# Side-chain swaps in a minibinder against a HigA antidote protein

The starting design is an 85-residue minibinder that rests its first and third helices against a bacterial addiction module antidote protein of the HigA family. All structures and binding effects described here are computational predictions, with no experimental measurement behind them.

Target sequence: MNEMKTVSTLISPIHPGEILSEDFLEAMGISQNRLAKDIHVPEMLIKKIVRGKKPISDDIALRLGRYFGMSPEFWTGLQIHYDLAVAEDEFDQNIRPVAA

Starting design: EEEEEEEEEEEEELEKAKERLEFIIEALHIAGEISAEQKEQLVKAFKGFKFKSAGKVKLFAQSLLFVVRSKENIDSLLEKIISEQ

Predicted structure:
Amino acid sequence: MNEMKTVSTLISPIHPGEILSEDFLEAMGISQNRLAKDIHVPEMLIKKIVRGKKPISDDIALRLGRYFGMSPEFWTGLQIHYDLAVAEDEFDQNIRPVAA
Amino acid sequence: EEEEEEEEEEEEELEKAKERLEFIIEALHIAGEISAEQKEQLVKAFKGFKFKSAGKVKLFAQSLLFVVRSKENIDSLLEKIISEQ
Repeated sequence: MNEMKTVSTLISPIHPGEILSEDFLEAMGISQNRLAKDIHVPEMLIKKIVRGKKPISDDIALRLGRYFGMSPEFWTGLQIHYDLAVAEDEFDQNIRPVAA
Repeated sequence: EEEEEEEEEEEEELEKAKERLEFIIEALHIAGEISAEQKEQLVKAFKGFKFKSAGKVKLFAQSLLFVVRSKENIDSLLEKIISEQ
């Protein structure tokens, strides 16, 4: 770890909006406006998701799954990982596993 | 000194791209788009290649996602990668 990066508790995890923007929209040449129209949501919602300001809800995951021809669980999986990573940064409990 | 700083930045970009690809592979498996065996094979192939740039890692990720979206056979992608070694 170089000194420009702080301890792991301050590292930002990858938001699913970044995956949507870079690995889908940019890769496929689809604008945020076109996506919003095609999946019937406001463009501002897509912008907020891409900027990491809003999560991918179950409703959005279903729409994206249908649009891209993939399981909606791809999107909910990305979101759950992000949410757990953020929660882990502030988690400070010492819990022992239950004995068998 | 300046070459060391550029090399460090390239290494950071490469590592970020690798983390991103691993994240995508994991999400594909959780979603049922690839099997556990296919995930293991993809990770092994990815680690077996010494990717020289973040751009090549990103192209690999885009190719994988294209194959999944188009319902192509993931095993065929893996066979092409292995045969090019």

Residues belong to the binder unless marked as the target's. On helix 1, R20 forms salt bridges with target E18, E22 and D23, while F23, I24, A27 and L28 cover a hydrophobic surface that includes target I14, I19, F74 and L78. On helix 3, L65, V68 and R69 lie over target F24, M28 and M70. Loop residues E33 and K71 hydrogen-bond to the target backbone. Each mutant is compared with its parent, the best design up to that point.

## 1. E8A and R20Y

On helix 1, E8 has no lasting target contact, whereas R20 pairs with the acidic cluster. Together, the swaps are expected to hurt badly. Y20 still meets target I14 and I19 and hydrogen-bonds to target D23, but the salt bridges disappear. Losing the positive charge is the likely cost, although it is not tested alone.

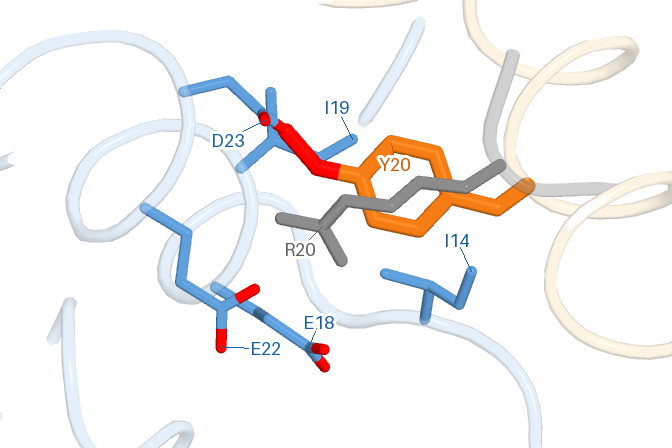
R20Y beside target I14, E18, I19, E22 and D23, with the old side chain gray, the new one orange and target residues blue. Dashes in these pictures mark polar contacts in a single prediction; the text counts only contacts that most of the models share.

## 2. V67A

V67, on helix 3, makes no stable contact with the target. Little change is expected from shortening it, and the parent stays. A67 is also out of contact, which probably explains the tolerance, even though R69 loses touch with target F24.

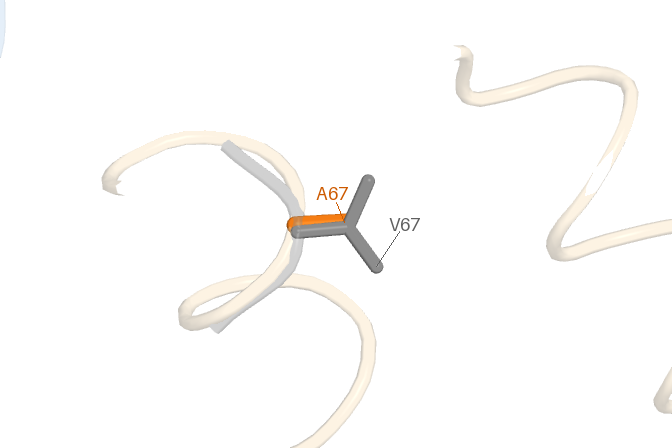
V67A, with no target residue close enough to draw.

## 3. A27L and L28F

Both helix 1 residues touch target F74, and A27 also meets target L78. This mutant is expected to hurt considerably. Those contacts persist and F28 reaches target M70, but R20 loses packing against target E18 and I19, and K58 loses its salt bridge to target E22. The pair may shift how the binder sits; neither swap can be singled out.

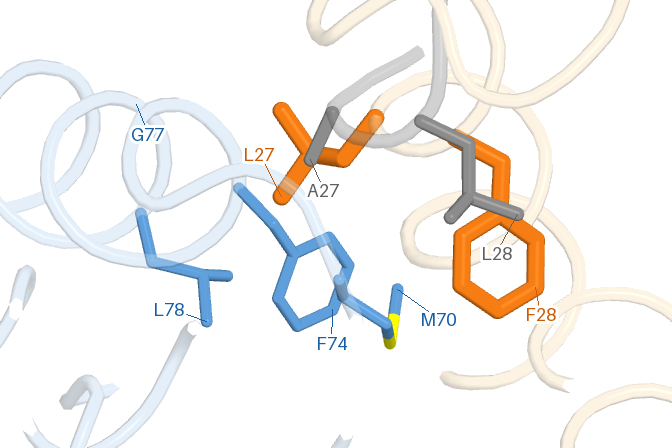
A27L and L28F with target M70, F74, G77 and L78.

## 4. L65M

From helix 3, L65 rests against target F24 and F74. Methionine here is expected to hurt. It touches the same rings, so the contacts do not explain the result, though ordering a more flexible chain may carry a cost.

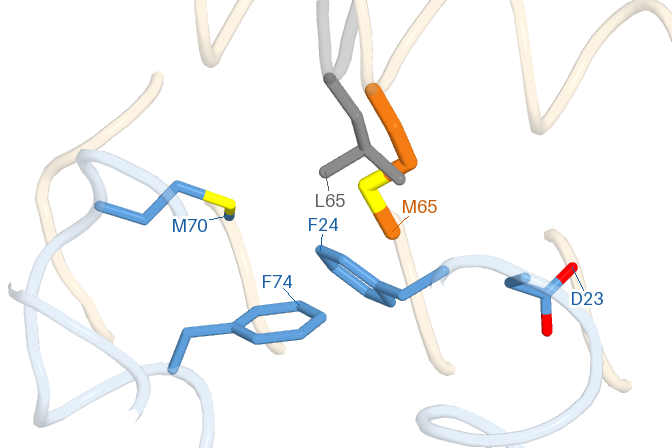
L65M among target D23, F24, M70 and F74.

## 5. E12R and K16H

On helix 1, E12 grazes target K5, and K16 holds a like charge near that same lysine. The combination is expected to help, and it becomes the parent. R12 finds no regular partner, but H16 lies against target I14 and E18 and hydrogen-bonds to the latter. I24 also gains contact with target D23. Trading repulsion for a hydrogen bond plausibly contributes, although the swaps are not separated.

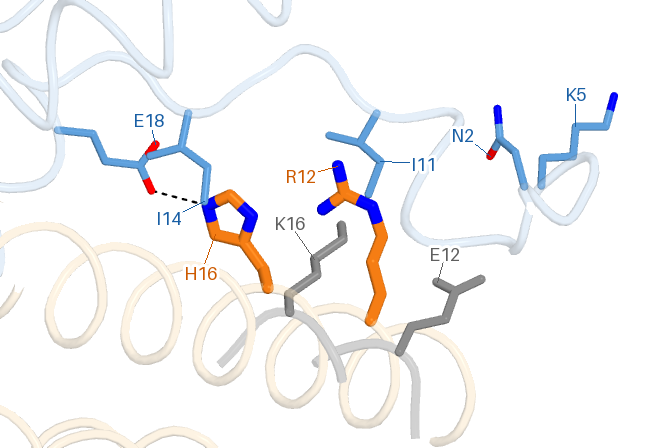
K16H and E12R near target K5, I11, I14 and E18.

## 6. R12W and I24T

R12 is free of the target, while I24, further along helix 1, touches target I19, D23 and F74. These swaps are expected to hurt. W12 picks up target I11, but T24 retains only target F74, and R20 loses its bridges to target E22 and D23. A smaller, polar residue at 24 may support this region less well.

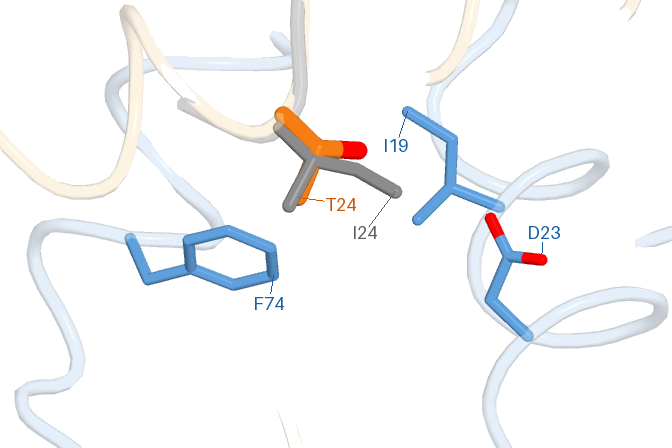
I24T with target I19, D23 and F74.

## 7. R12T and E15R

Neither R12 nor E15 on helix 1 consistently touches the target. Predicted binding is about unchanged, so the parent is retained. T12 remains free, R15 brushes target I11, and E19 settles against that isoleucine. These peripheral contacts seem to add little.

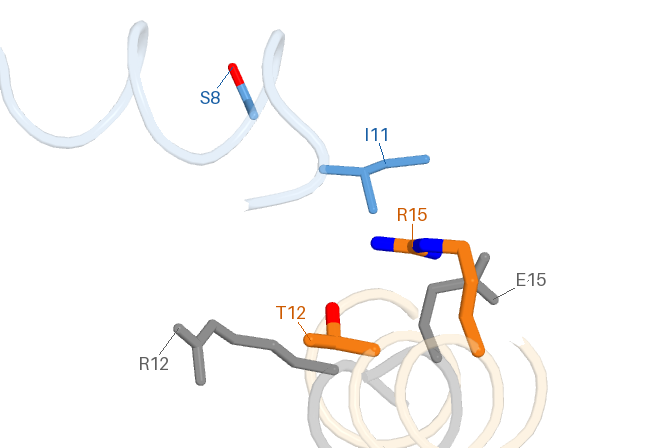
E15R and R12T near target S8 and I11.

## 8. R20M and R69A

R20 engages the acidic cluster, and R69 on helix 3 stretches across target F24, M28, F68 and M70. Replacing both is expected to hurt severely. M20 keeps nonpolar contact with target I14, E18 and I19 but cannot form salt bridges, and A69 reaches only target M70. Lost charge pairing, lost surface coverage or both could be responsible.

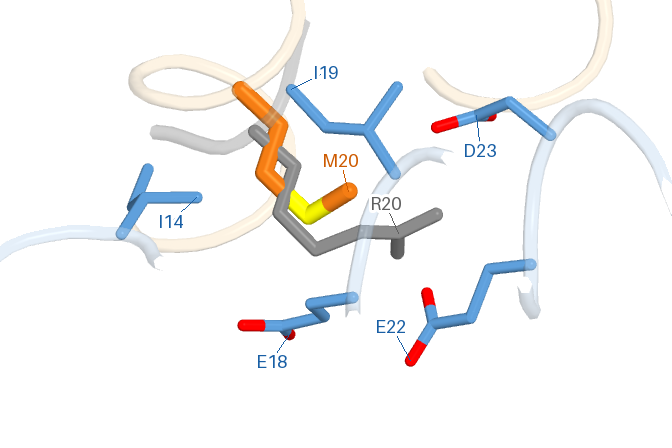
R20M facing target I14, E18, I19, E22 and D23.

## 9. F23I and A27F

F23 touches target I14 and H81; one helical turn away, A27 meets target F74 and L78. This pair is expected to help, and both swaps are carried forward. I23 keeps target I14, while F27 spreads over target F74, G77, L78 and H81. Glycine has no side chain, so target G77 probably leaves room for the ring, and the smaller residue at 23 may cooperate. The gain comes despite R20 losing its bridge to target E22.

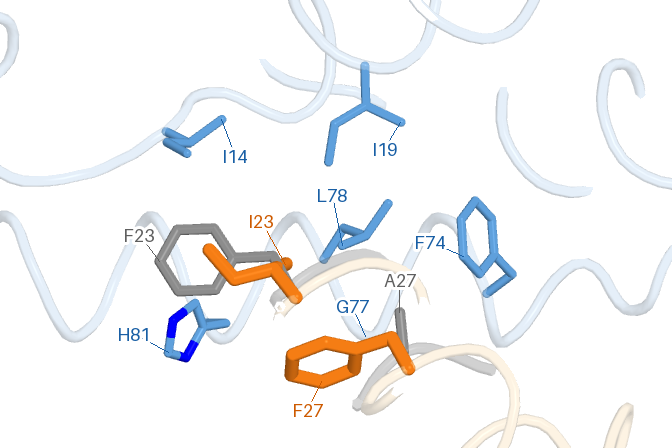
A27F and F23I with target I14, F74, G77, L78 and H81.

## 10. E19Y and R69K

E19 on helix 1 skims target S12 and I14, and R69 lies on target M28, F68 and M70. The mutant is expected to hurt. Y19 contacts target I11 and I14, but I23 loses its hold on the latter, and K69 exchanges target M28 for target F24. Tyrosine may compete with its neighbor, or lysine may fit less well than arginine despite having the same charge.

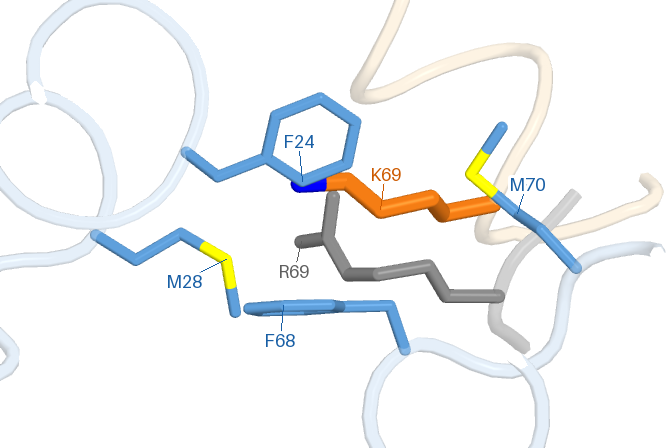
R69K against target F24, M28, F68 and M70.

## 11. L28Y

L28 on helix 1 contacts target F74. Tyrosine is expected to help, and this mutant is the new parent. Y28 spans target M70 and F74, suggesting that its ring covers this methionine and aromatic surface more fully. Nearby, L65 gains target M28 and R69 hydrogen-bonds to the backbone of target F68, while V68 loses target M70.

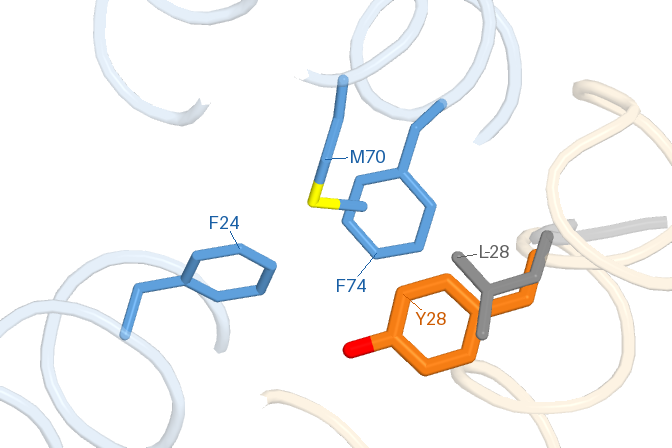
L28Y beside target F24, M70 and F74.

## 12. E33N and K58I

Loop residue E33 touches target M70 and hydrogen-bonds to the backbone of target S71. K58, on helix 3, bridges to target E22 and E26. The double swap is expected to hurt greatly. N33 loses the hydrogen bond and only grazes target M70, and I58 has no lasting partner. Asparagine may be too short to reach the backbone, but this mutant alone cannot apportion the loss.

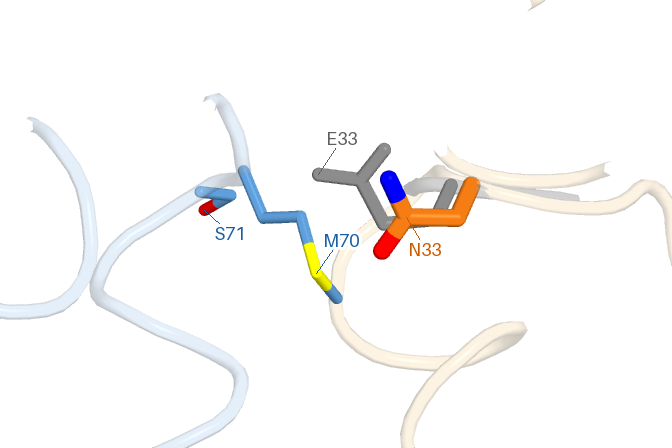
E33N near target M70 and S71.

## 13. L65V

In the current parent, L65 sits against target F24 and M28. A swap to valine is expected to hurt. V65 touches target D23 and F24, while Y28 and R69 both lose target M70. The shorter, beta-branched side chain appears to disturb the surrounding fit.

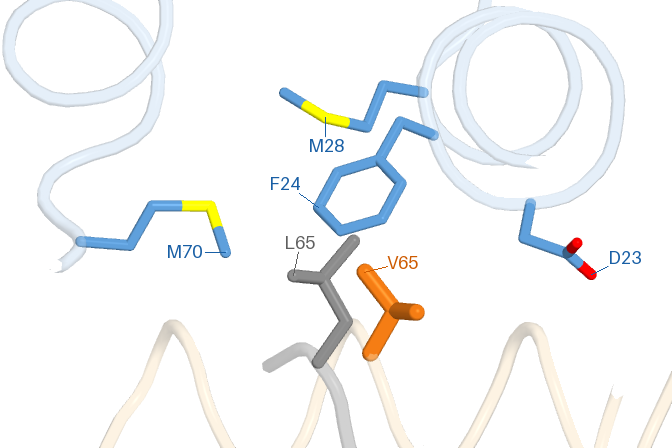
L65V with target D23, F24, M28 and M70.

## 14. Q62F

Q62 on helix 3 leans on target A27 and hydrogen-bonds to its backbone. Placing phenylalanine here is expected to hurt. The ring meets target A27 and M28 but cannot make the hydrogen bond, and H16, E19 and E33 each lose some packing. The added nonpolar contact apparently does not compensate.

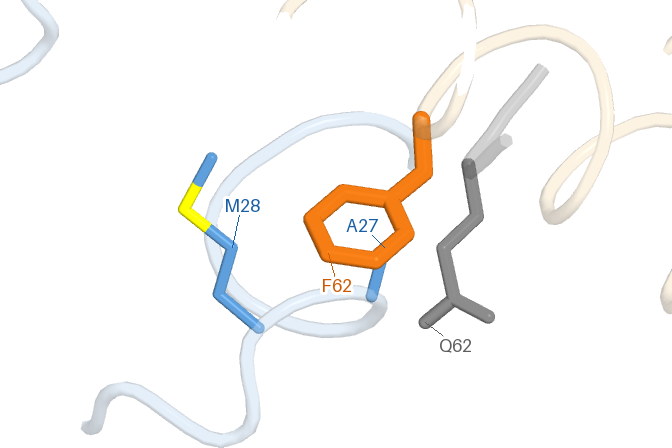
Q62F beside target A27 and M28.

## 15. K58L

K58 pairs with target E22 and E26. Leucine is expected neither to help nor to hurt appreciably, and the parent keeps lysine. L58 only brushes target E22 and D23, so the salt bridges seem dispensable. This points toward E33N as the larger problem in mutant 12, although leucine and isoleucine need not behave alike.

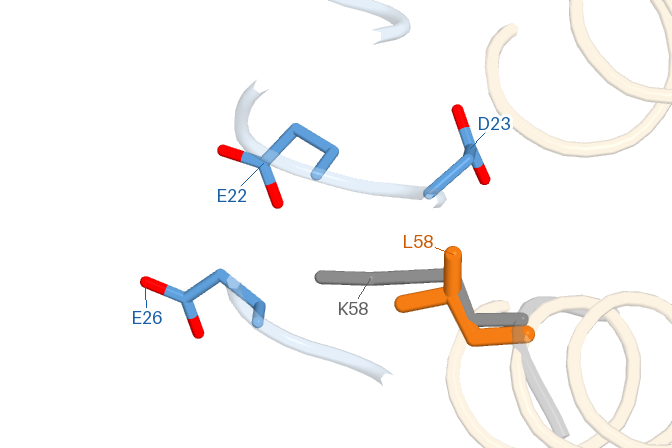
K58L near target E22, D23 and E26.

## 16. R20K

R20 runs along target I14, I19 and E22 and forms salt bridges with target E18 and D23. The expected effect is roughly neutral, so arginine stays. K20 bridges to target E18, E22 and D23 and keeps most of the packing. A positive charge on a long side chain appears to be what matters.

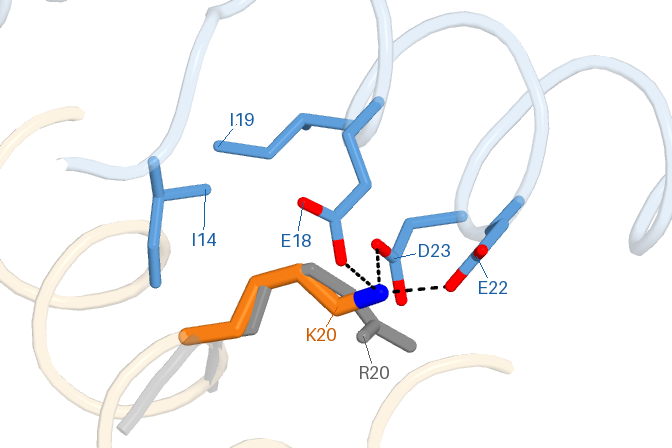
R20K facing target I14, E18, I19, E22 and D23.

## 17. S63R and N73D

S63 on helix 3 and N73 in a loop both lack persistent target contacts. No real change is expected, and neither swap is kept. R63 and D73 also stay clear of the target, which likely explains why their charges matter little.

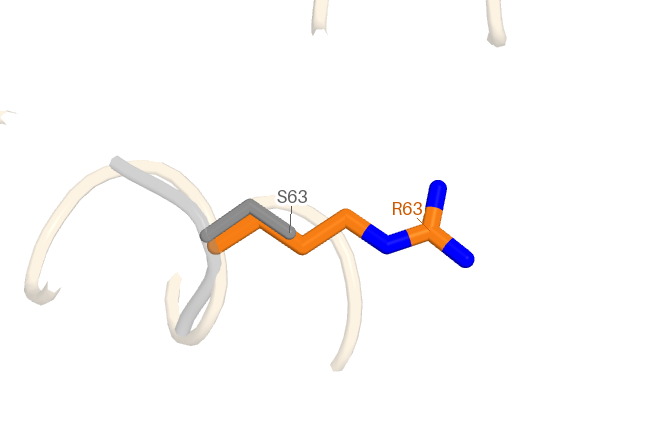
S63R, with no target residue near enough to show.

## The final design and what the target favors

The best design is mutant 11, which carries E12R, K16H, F23I, A27F and L28Y. It is predicted to bind far better than the starting design, and its interface is modelled with confidence.

Final design: EEEEEEEEEEERELEHAKERLEIIIEFYHIAGEISAEQKEQLVKAFKGFKFKSAGKVKLFAQSLLFVVRSKENIDSLLEKIISEQ

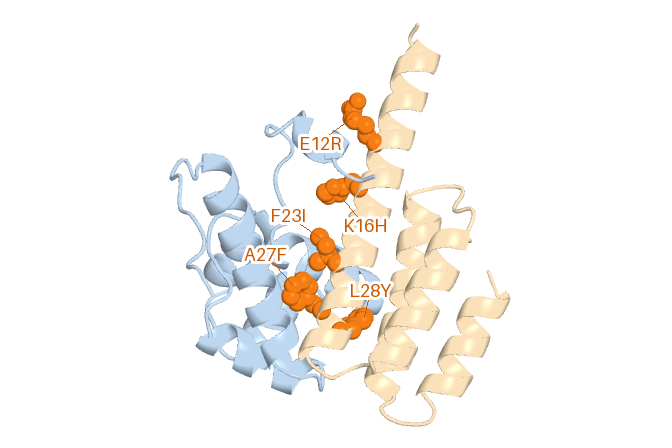
The final complex, with the target pale blue, the binder pale orange and side chains that differ from the start as orange spheres.

On helix 1, the predictions favor arginine or lysine at position 20, facing target E18, E22 and D23. Beside it, they favor histidine at 16, introduced with E12R, over a lysine close to target K5. The hydrophobic surface is best served by isoleucines at 23 and 24, phenylalanine at 27 over target G77, and tyrosine at 28 across target M70 and F74. Of these residues, only tyrosine has its benefit isolated, and bulk alone is not enough, as A27L with L28F shows.

Beyond helix 1, the predictions favor leucine at 65 over methionine or valine, and a backbone-bonding glutamine at 62 over phenylalanine. Paired swaps also support keeping glutamate at 33, bonded to the backbone of target S71, and arginine at 69. Positions 15, 58, 63, 67 and 73 each tolerate a swap, as does 12. The changes to avoid, on these predictions, are those that remove the charge at 20, shorten the packing side chains at 24, 65 or 69, or give up the loop's hydrogen bond at 33.